The surface that the binder covers here belongs to the NadR/Ttd14 AAA domain-containing protein from Aeromonas, and it is a mixed one: an oily patch of leucine, methionine and alanine, a large exposed tryptophan, some tyrosine, and a rim of charged and polar groups. The binder is a small helical protein, and its first two helices do the touching. Keep in mind that every structure and every outcome below is computed, not measured, so experiments could disagree.

Target sequence: MRIGICGAHRTGKTTLARALAESTGLTLMDAGVSAVFRELGLEPSRTLSFADRMRVQDAILAKYLDLMAGAENVIIDRTPIDFIGYLLADLNQDHYQEEGASQWVVEYIERCIEVARQTMSLIVFVSPGIPLEMAEGKGLVDPGYIRGVNWLMRGALVDSGVTYGYLPPSYTDLDMRREWVEAMLQLRFQFKALKPKK
Starting binder sequence: MSEFSEIQKNFFKYIDDDDDDEEFYNGLKKLFNVMKRHIEKKYKKKGDKEEAEKRLEKLRKEFEEAFEEYKKLKKELKKKKQ

Predicted starting complex, target first:
């Protein structure tokens, strides 16, 4: 059983993932996106060159595949669908003018979808449900950016063919969110090898 | 679109002819209870008891229809094995 928690930042996704790991006994994993940036000596930025963007995205997907190799009974925070969403949100028209950029983007999206199909048993999608506040000096917390990432991820998820549960945005209470996902897990896996730890 | 239609689309492909009907029902009921609680909370704040009752009755019917569809599909799977 491999469960992915997908969604933009500032949605409570990580808090939900932690709560689910505790209630189910599944192992909590992190895709390690920030670690990839540090290993490459790069900062998360919408102003990264296209070449640096390709390096980071390829490294993130490679790390994800390494983490998922032999992984069983896990909840992973971030999925290949997340990688698509942030890539597309961070690209701009200058990036698409680079030679080979459009072809690389198309192929990367297709590979992320294929990897999601191969590695994920269920993806839980968490959308923004709590009003977002602009944080002074923190551009990545911009409500417009977060909503854009959300819609890009949702579109990729719908087209992915991976089994998914869409957490209703109005479910903002952690216990209600957790119970919703637990019901989805029961319906997906109720009668196959794995049961919740509780 | 029914609130249970995405559940049927995404999860009913995993039904097996030897699944336990009570366990499946309990899984659907968990989902129904979360949805029910959300409706009750939303319409309690609005003070619209009549609308809440309408939405809850619709949800109950959709839940029952989803379980009937499960039983139908399970019966079809058993028939194929014969």
């Amino acid at each position: 059983m491999r469960i992915g928690i997908c969604g933009a930042h500032r949605t409570g996704k990580t808090t939900l993932a932690r709560a689910l790991a505790e209630s189910t006994g599944l192992t909590l994993m992190d895709a390690g996106v920030s670690a990839v940036f540090r290993e490459l000596g790069l900062e998360p930025s919408r102003t990264l060159s296209f070449a640096d963007r390709m390096r980071v995205q390829d490294a993130i997907l490679a790390k994800y595949l390494d983490l998922m190799a032999g992984a069983e009974n896990v909840i992973i925070d971030r999925t290949p669908i997340d990688f698509i969403g942030y890539l597309l949100a961070d690209l701009n028209q200058d990036h698409y003018q680079e030679e080979g950029a459009s072809q690389w983007v198309v192929e990367y999206i297709e590979r992320c979808i294929e990897v999601a199909r191969q590695t994920m048993s269920l993806i839980v999608f968490v959308s923004p449900g709590i009003p977002l506040e602009m944080a002074e000096g923190k551009g990545l917390v911009d409500p417009g950016y977060i909503r854009g990432v959300n819609w890009l991820m949702r579109g990729a998820l719908v087209d992915s063919g991976v089994t998914y549960g869409y957490l209703p945005p109005s479910y903002t209470d952690l216990d209600m969110r957790r119970e919703w996902v637990e019901a989805m897990l029961q319906l997906r896996f109720q009668f196959k090898a794995l049961k919740p730890k509780k | 679109m029914s609130e249970f239609s995405e559940i049927q689309k995404n999860f009913f492909k995993y039904i097996d002819d030897d699944d336990d009907d009570e366990e499946f029902y309990n899984g659907l009921k968990k989902l129904f209870n979360v949805m029910k609680r959300h409706i009750e909370k939303k319409y309690k704040k609005k003070g619209d008891k009549e609308e809440a009752e309408k939405r809850l009755e619709k949800l109950r019917k959709e839940f029952e229809e989803a379980f009937e569809e499960y039983k139908k599909l399970k019966k079809e799977l058993k028939k194929k094995k014969q």

In the starting model, binder helix 1 places I7 on target M184, and F11 among target L122, T163, M184 and R188. Binder Y14 hydrogen-bonds to target T163 and leans on R188. On helix 2, binder F24 and L28 cover target L187, L31 and M35 meet target W180, V34 sits among target Y171, E179 and W180, and R37 forms a salt bridge with target E179. This design is the first current lead.

The first mutant is E23V, near the start of binder helix 2. E23 hydrogen-bonds to target Q186 through its own backbone. What E23V does, basically, is reduce predicted binding, and by a lot. The model finds no placement it trusts, so V23's contacts can't be read. The old contact doesn't explain the size of the drop, since a backbone bond doesn't depend directly on the glutamate side chain. The lead stays as it was.

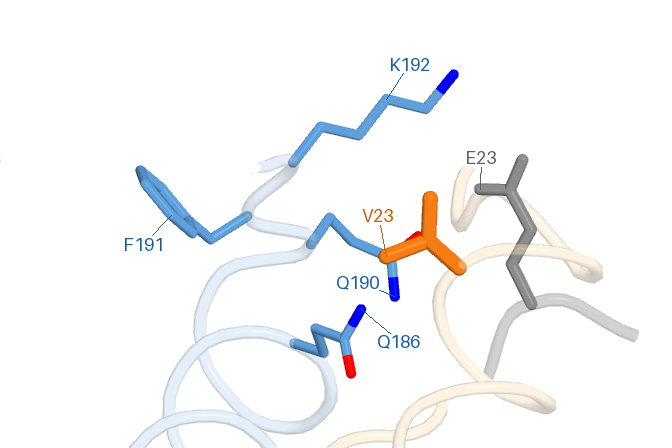
Binder E23V near target Q186, Q190, F191 and K192, with the old side chain gray, the new one orange and the target's residues blue. Only one of the repeated predictions is pictured each time, with dashes for its possible hydrogen bonds; the text follows the consensus of the predictions, so the two can differ.

Next comes F11L/K13Q/Y14Q/G27F. F11 and Y14 make the contacts already described, K13 only grazes target T163, and G27 skims target A183, Q186 and L187. The short version for this mutant: likely much worse binding. Its pose is too uncertain to give new contacts. Two aromatic side chains go at once, so lost packing area is a fair suspicion, but the four replacements can't be told apart. The lead is unchanged.

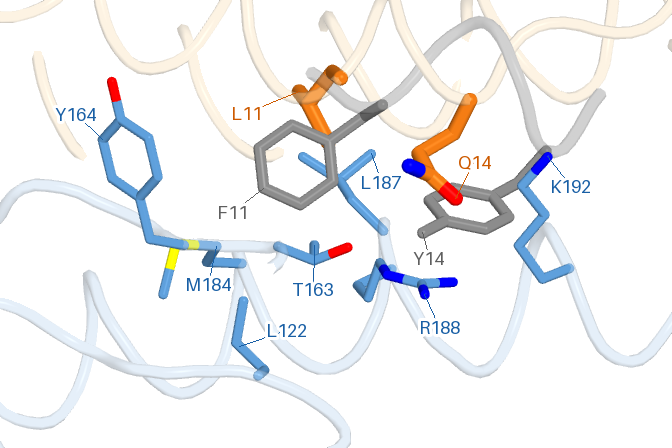
Binder F11L and Y14Q near target L122, T163, Y164, M184, L187, R188 and K192.

The following mutant is I7G/F11L/G27F/V34I. I7 covers target M184, F11 fills its pocket of mixed neighbors, G27 lies lightly by target A183, Q186 and L187, and V34 touches target Y171, E179 and W180. The way I see it, this combination is a large predicted loss for binding. Again no reliable pose emerges. Glycine has no side chain to offer M184, which may contribute, though nothing here isolates it. The starting design remains the lead.

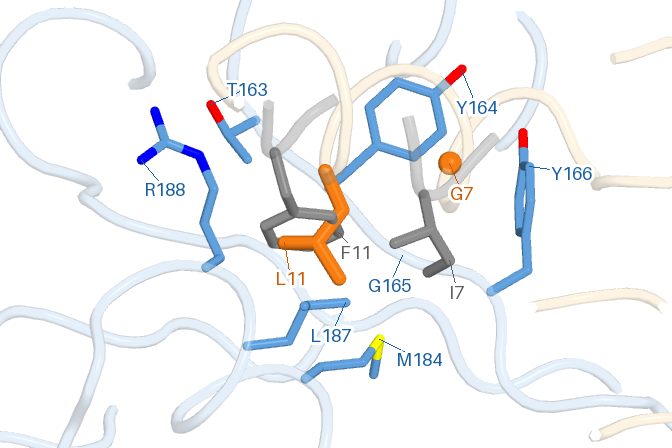
Binder I7G and F11L near target T163, Y164, G165, Y166, M184, L187 and R188.

Now a single replacement, Y14F, on helix 1. It removes only the hydroxyl of Y14, the group that hydrogen-bonds to target T163, and leaves the ring. Effect of Y14F on target engagement: predicted to be improved relative to the current lead. F14 still rests against target T163 and R188. The likely reason is that the ring does the useful work, and the hydrogen bond doesn't repay the cost of burying a polar group. Y14F is carried forward as the new lead.

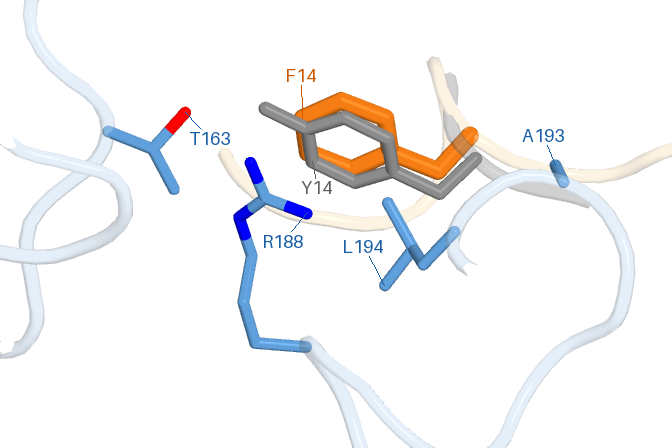
Binder Y14F near target T163, R188, A193 and L194.

On that background comes S5Q/N10Q/F11S/D16S. S5 and D16 have no lasting contact with the target. N10 hydrogen-bonds to the backbone of target Y164, and F11 still sits among target L122, T163, M184 and R188. Binding to the target is what is examined, and the result is a large predicted loss relative to the current lead. The model can't place this mutant confidently. Swapping a big oily ring for a small polar serine at position 11 is a plausible cause, but it is one of four changes. The Y14F design stays in place.

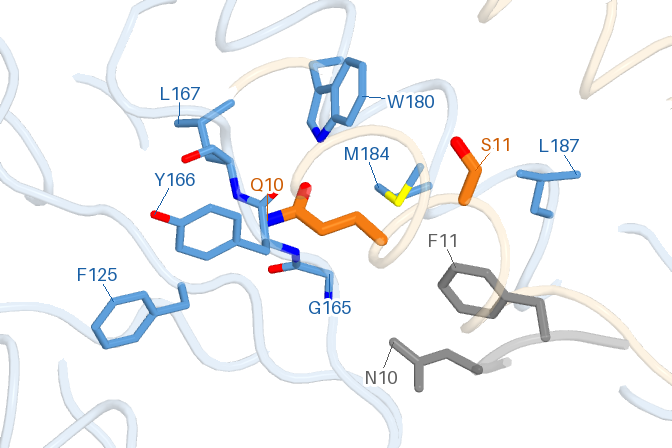
Binder N10Q and F11S, laid onto the earlier design's pose, near target F125, G165, Y166, L167, W180, M184 and L187.

The next mutant is E6L/L31W. E6 on helix 1 comes only lightly near target Y164, while L31 on helix 2 nestles against target W180, A183 and M184. The E6L/L31W mutant probably binds much less strongly, by the model's estimate. No dependable contacts can be listed for it. Tryptophan is far bulkier than leucine and may not fit beside W180, though E6L could share the blame. The lead doesn't change.

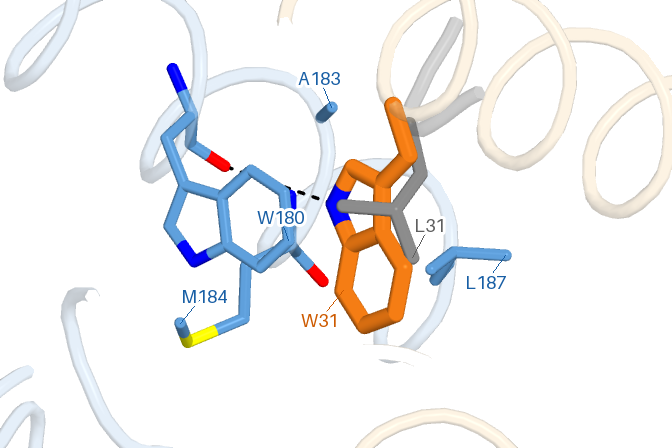
Binder L31W near target W180, A183, M184 and L187.

R37F stands alone, toward the end of helix 2, where R37 holds its salt bridge with target E179. What R37F does, basically, is reduce predicted binding, plainly but less drastically than the losses so far. This time the pose is readable: F37 lies against target M176. The probable reason is charge, because a phenylalanine can't pair with the acidic E179, and the contact with M176 doesn't make up for that. R37 is kept.

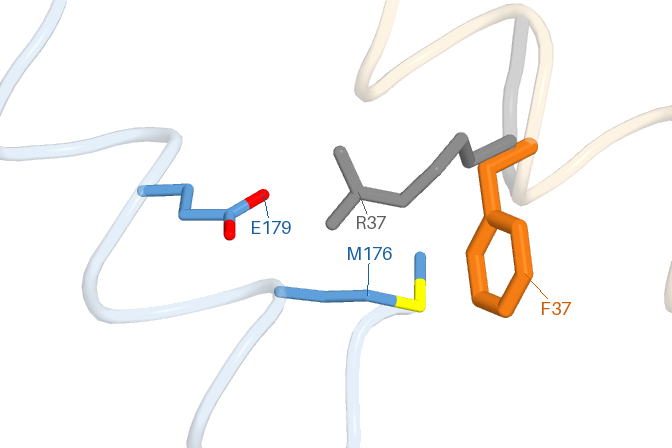
Binder R37F near target M176 and E179.

Then E23Q/L28E, both on helix 2. In the current lead E23 lies loosely near target Q186, Q190 and F191, and L28 covers target L187. The short version for E23Q/L28E: likely much worse binding. The pose can't be trusted. A negative charge set against an oily leucine is a poor match, so L28E is the natural suspect, but E23Q travels with it. The lead holds.

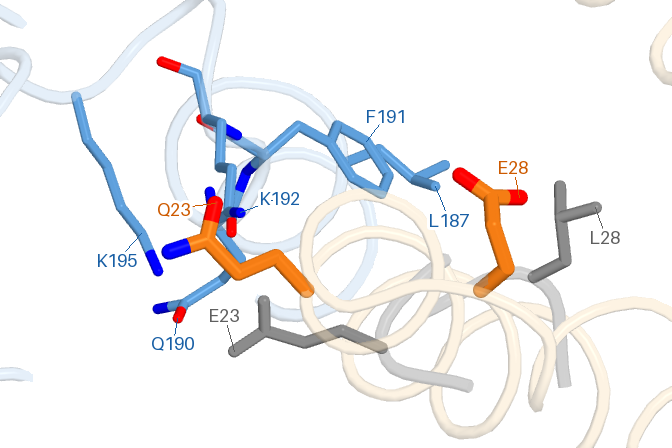
Binder E23Q and L28E, laid onto the earlier design's pose, near target L187, Q190, F191, K192 and K195.

The next mutant is N10Q/D19M/E23V/L31A. N10 hydrogen-bonds to the backbone of target Y164, D19 sits in the loop between the helices without a lasting contact, E23 is loosely placed as before, and L31 rests on target W180, A183 and M184. The way I see it, this set is a predicted gain for binding. The whole pose shifts. Q10 now hydrogen-bonds to the backbone of target Y166 and leans on Y166 and W180, M19 covers target Q190, V23 hydrogen-bonds to target Q186 through its backbone while touching Q190, F191 and K192, and A31 keeps W180. Elsewhere, E6 gains a hydrogen bond to target Y166 and F11 reaches W180, but L28 leaves L187. The smaller A31 may give the helix room to settle differently. Credit belongs to the set, though, and E23V alone was a large loss in the earlier background. This design becomes the current lead.

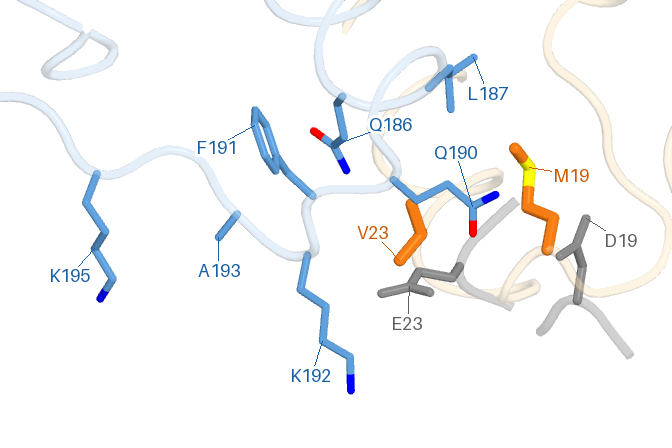
Binder D19M and E23V near target Q186, L187, Q190, F191, K192, A193 and K195.

From here, consider E6Y/F24L. E6 now hydrogen-bonds to target Y166, and F24 is pressed against target L187. Effect of E6Y/F24L on target engagement: predicted to be much reduced relative to the current lead. Y6 finds target P168 and W180 but gives up the hydrogen bond, and L24 makes only slight contact with L187. Leucine offers less surface than a phenylalanine ring, which may matter, though the two changes aren't separated. The lead remains.

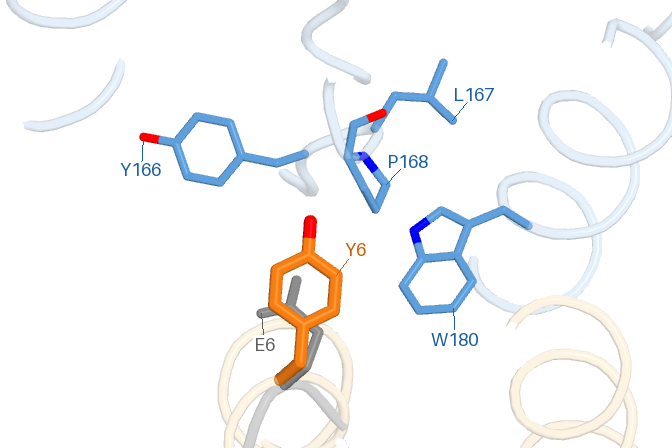
Binder E6Y near target Y166, L167, P168 and W180.

The next pair is F24W/A31G, replacing the residue on target L187 and the one on target W180. Binding is again what is examined, and the prediction is a large loss relative to the current lead. W24 still covers L187 and I7 picks up W180, but G31 has only faint contact with W180 and A183. Glycine lacks a side chain and loosens helices, so A31G is a reasonable suspect; F24W isn't cleared either. Neither is kept.

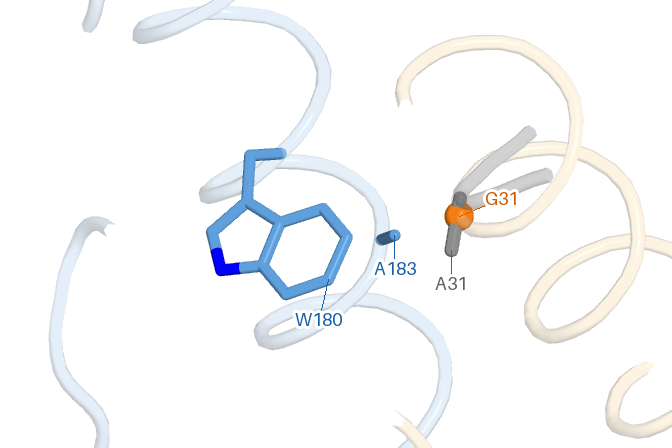
Binder A31G near target W180 and A183.

F24Y, by contrast, comes alone and adds just a hydroxyl to the ring on target L187. The F24Y mutant probably binds much less strongly, according to the model. Y24 still meets L187, and I7 reaches W180, yet E6 loses its bond to Y166, Q10 leaves W180 and V23 leaves F191. A polar group added at an oily contact is the likely trouble. F24 stays.

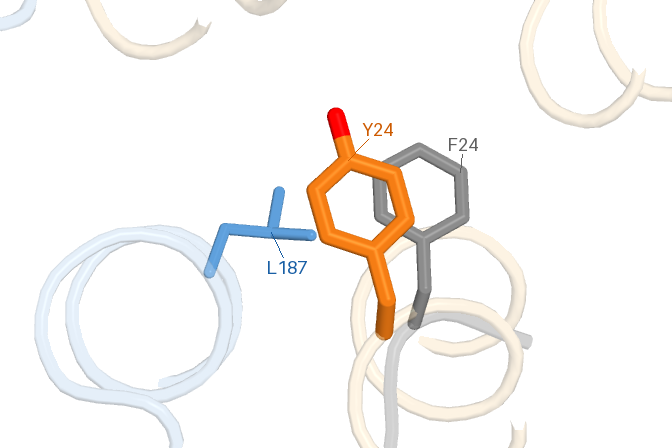
Binder F24Y near target L187.

The mutant D18I/A31D follows. D18, in the loop, is only marginally near target Q190, and A31 rests on target W180. What D18I/A31D does, basically, is reduce predicted binding severely. Its pose is unreliable, so no new contacts can be named. A charged aspartate facing the tryptophan probably suits it badly, although D18I could also contribute. The lead is untouched.

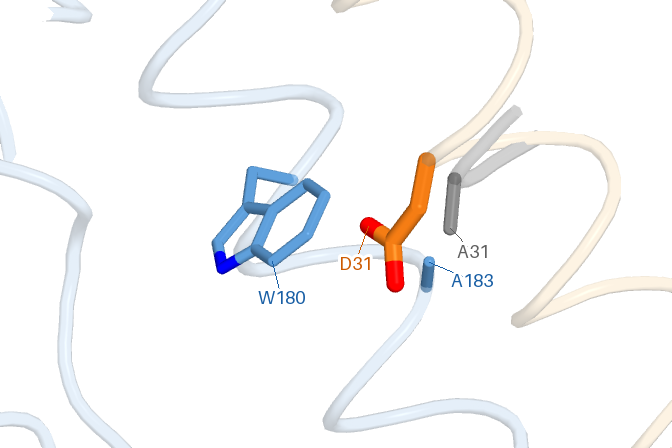
Binder A31D, laid onto the earlier design's pose, near target W180 and A183.

F63L lies on helix 3, where F63 has no lasting contact with the target. The short version for F63L: likely no real change in binding. L63 has no lasting contact either, which fits a position away from the interface. The current lead is retained.

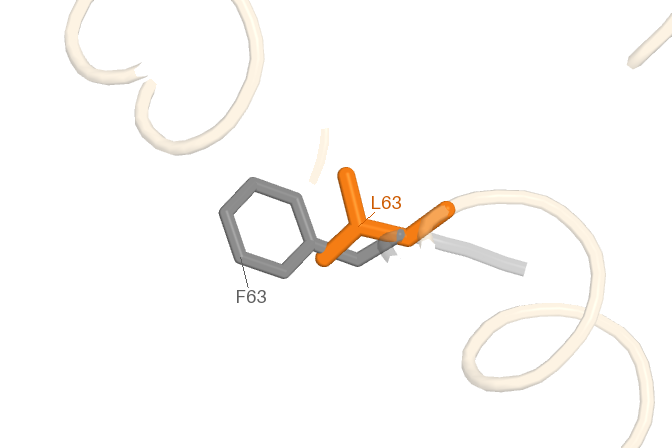
Binder F63L on helix 3, with no target residue close enough to be drawn.

Last is I7L/F11N, on helix 1. Since the pose shift, I7 has no lasting contact, while F11 sits against target W180, A183, M184 and L187. The way I see it, I7L/F11N is a predicted gain for binding. L7 now covers W180 and L187, and N11 touches L187 and hydrogen-bonds to target R188. D20 gains a backbone hydrogen bond to Q190, L28 returns to L187 and H38 reaches M176, while E6 and Q10 lose their contacts with Y166. A plausible reading is that L7 takes over oily contact while the polar N11 suits R188, but the two aren't tested apart. This mutant becomes the lead.

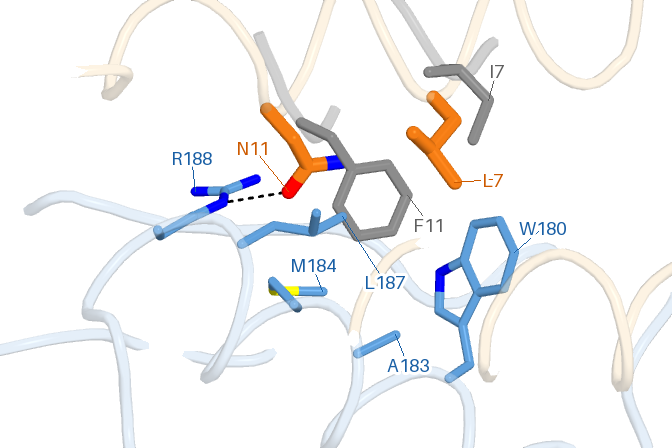
Binder I7L and F11N near target W180, A183, M184, L187 and R188.

It is also the overall best, predicted to bind far better than the starting design.

Final binder sequence: MSEFSELQKQNFKFIDDDMDDEVFYNGLKKAFNVMKRHIEKKYKKKGDKEEAEKRLEKLRKEFEEAFEEYKKLKKELKKKKQ

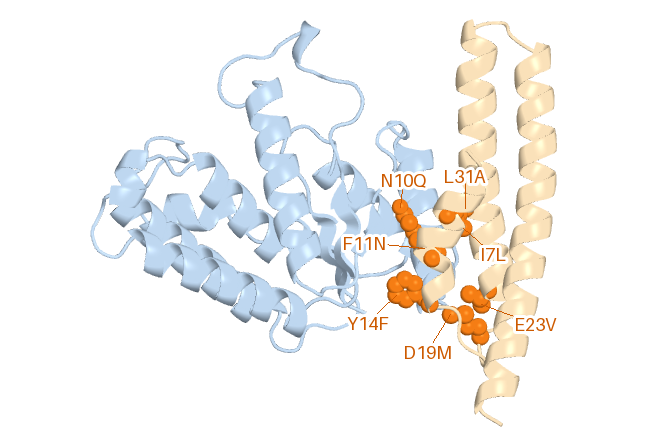
The whole final complex, target pale blue and binder pale orange, with side chains that differ from the start as orange spheres.

So what does this target want from a binder? The predictions favor oily side chains over target L187 and W180. At position 24 they favor phenylalanine: adding a hydroxyl alone costs a great deal, and leucine and tryptophan appear only in losing pairs. Leucine at 28 looks worth keeping, with the charged alternative tested only in company. Position 31, facing W180, seems to want something small but not absent: alanine belongs to a winning set, while tryptophan, glycine and aspartate all sit in losing ones. Position 14 favors a plain aromatic ring by T163 and R188. Position 37 favors a positive charge for E179.

Other positions depend on their surroundings. Asparagine at 11 and leucine at 7 do well together in the shifted pose, whereas leucine or serine at 11 appear in losing sets in the earlier one. Valine at 23 loses alone at first, then belongs to a winning set. What to avoid, then, is polar or charged groups against the oily patch, loss of the charge facing E179, and the assumption that a replacement judged in one pose will behave the same way in another.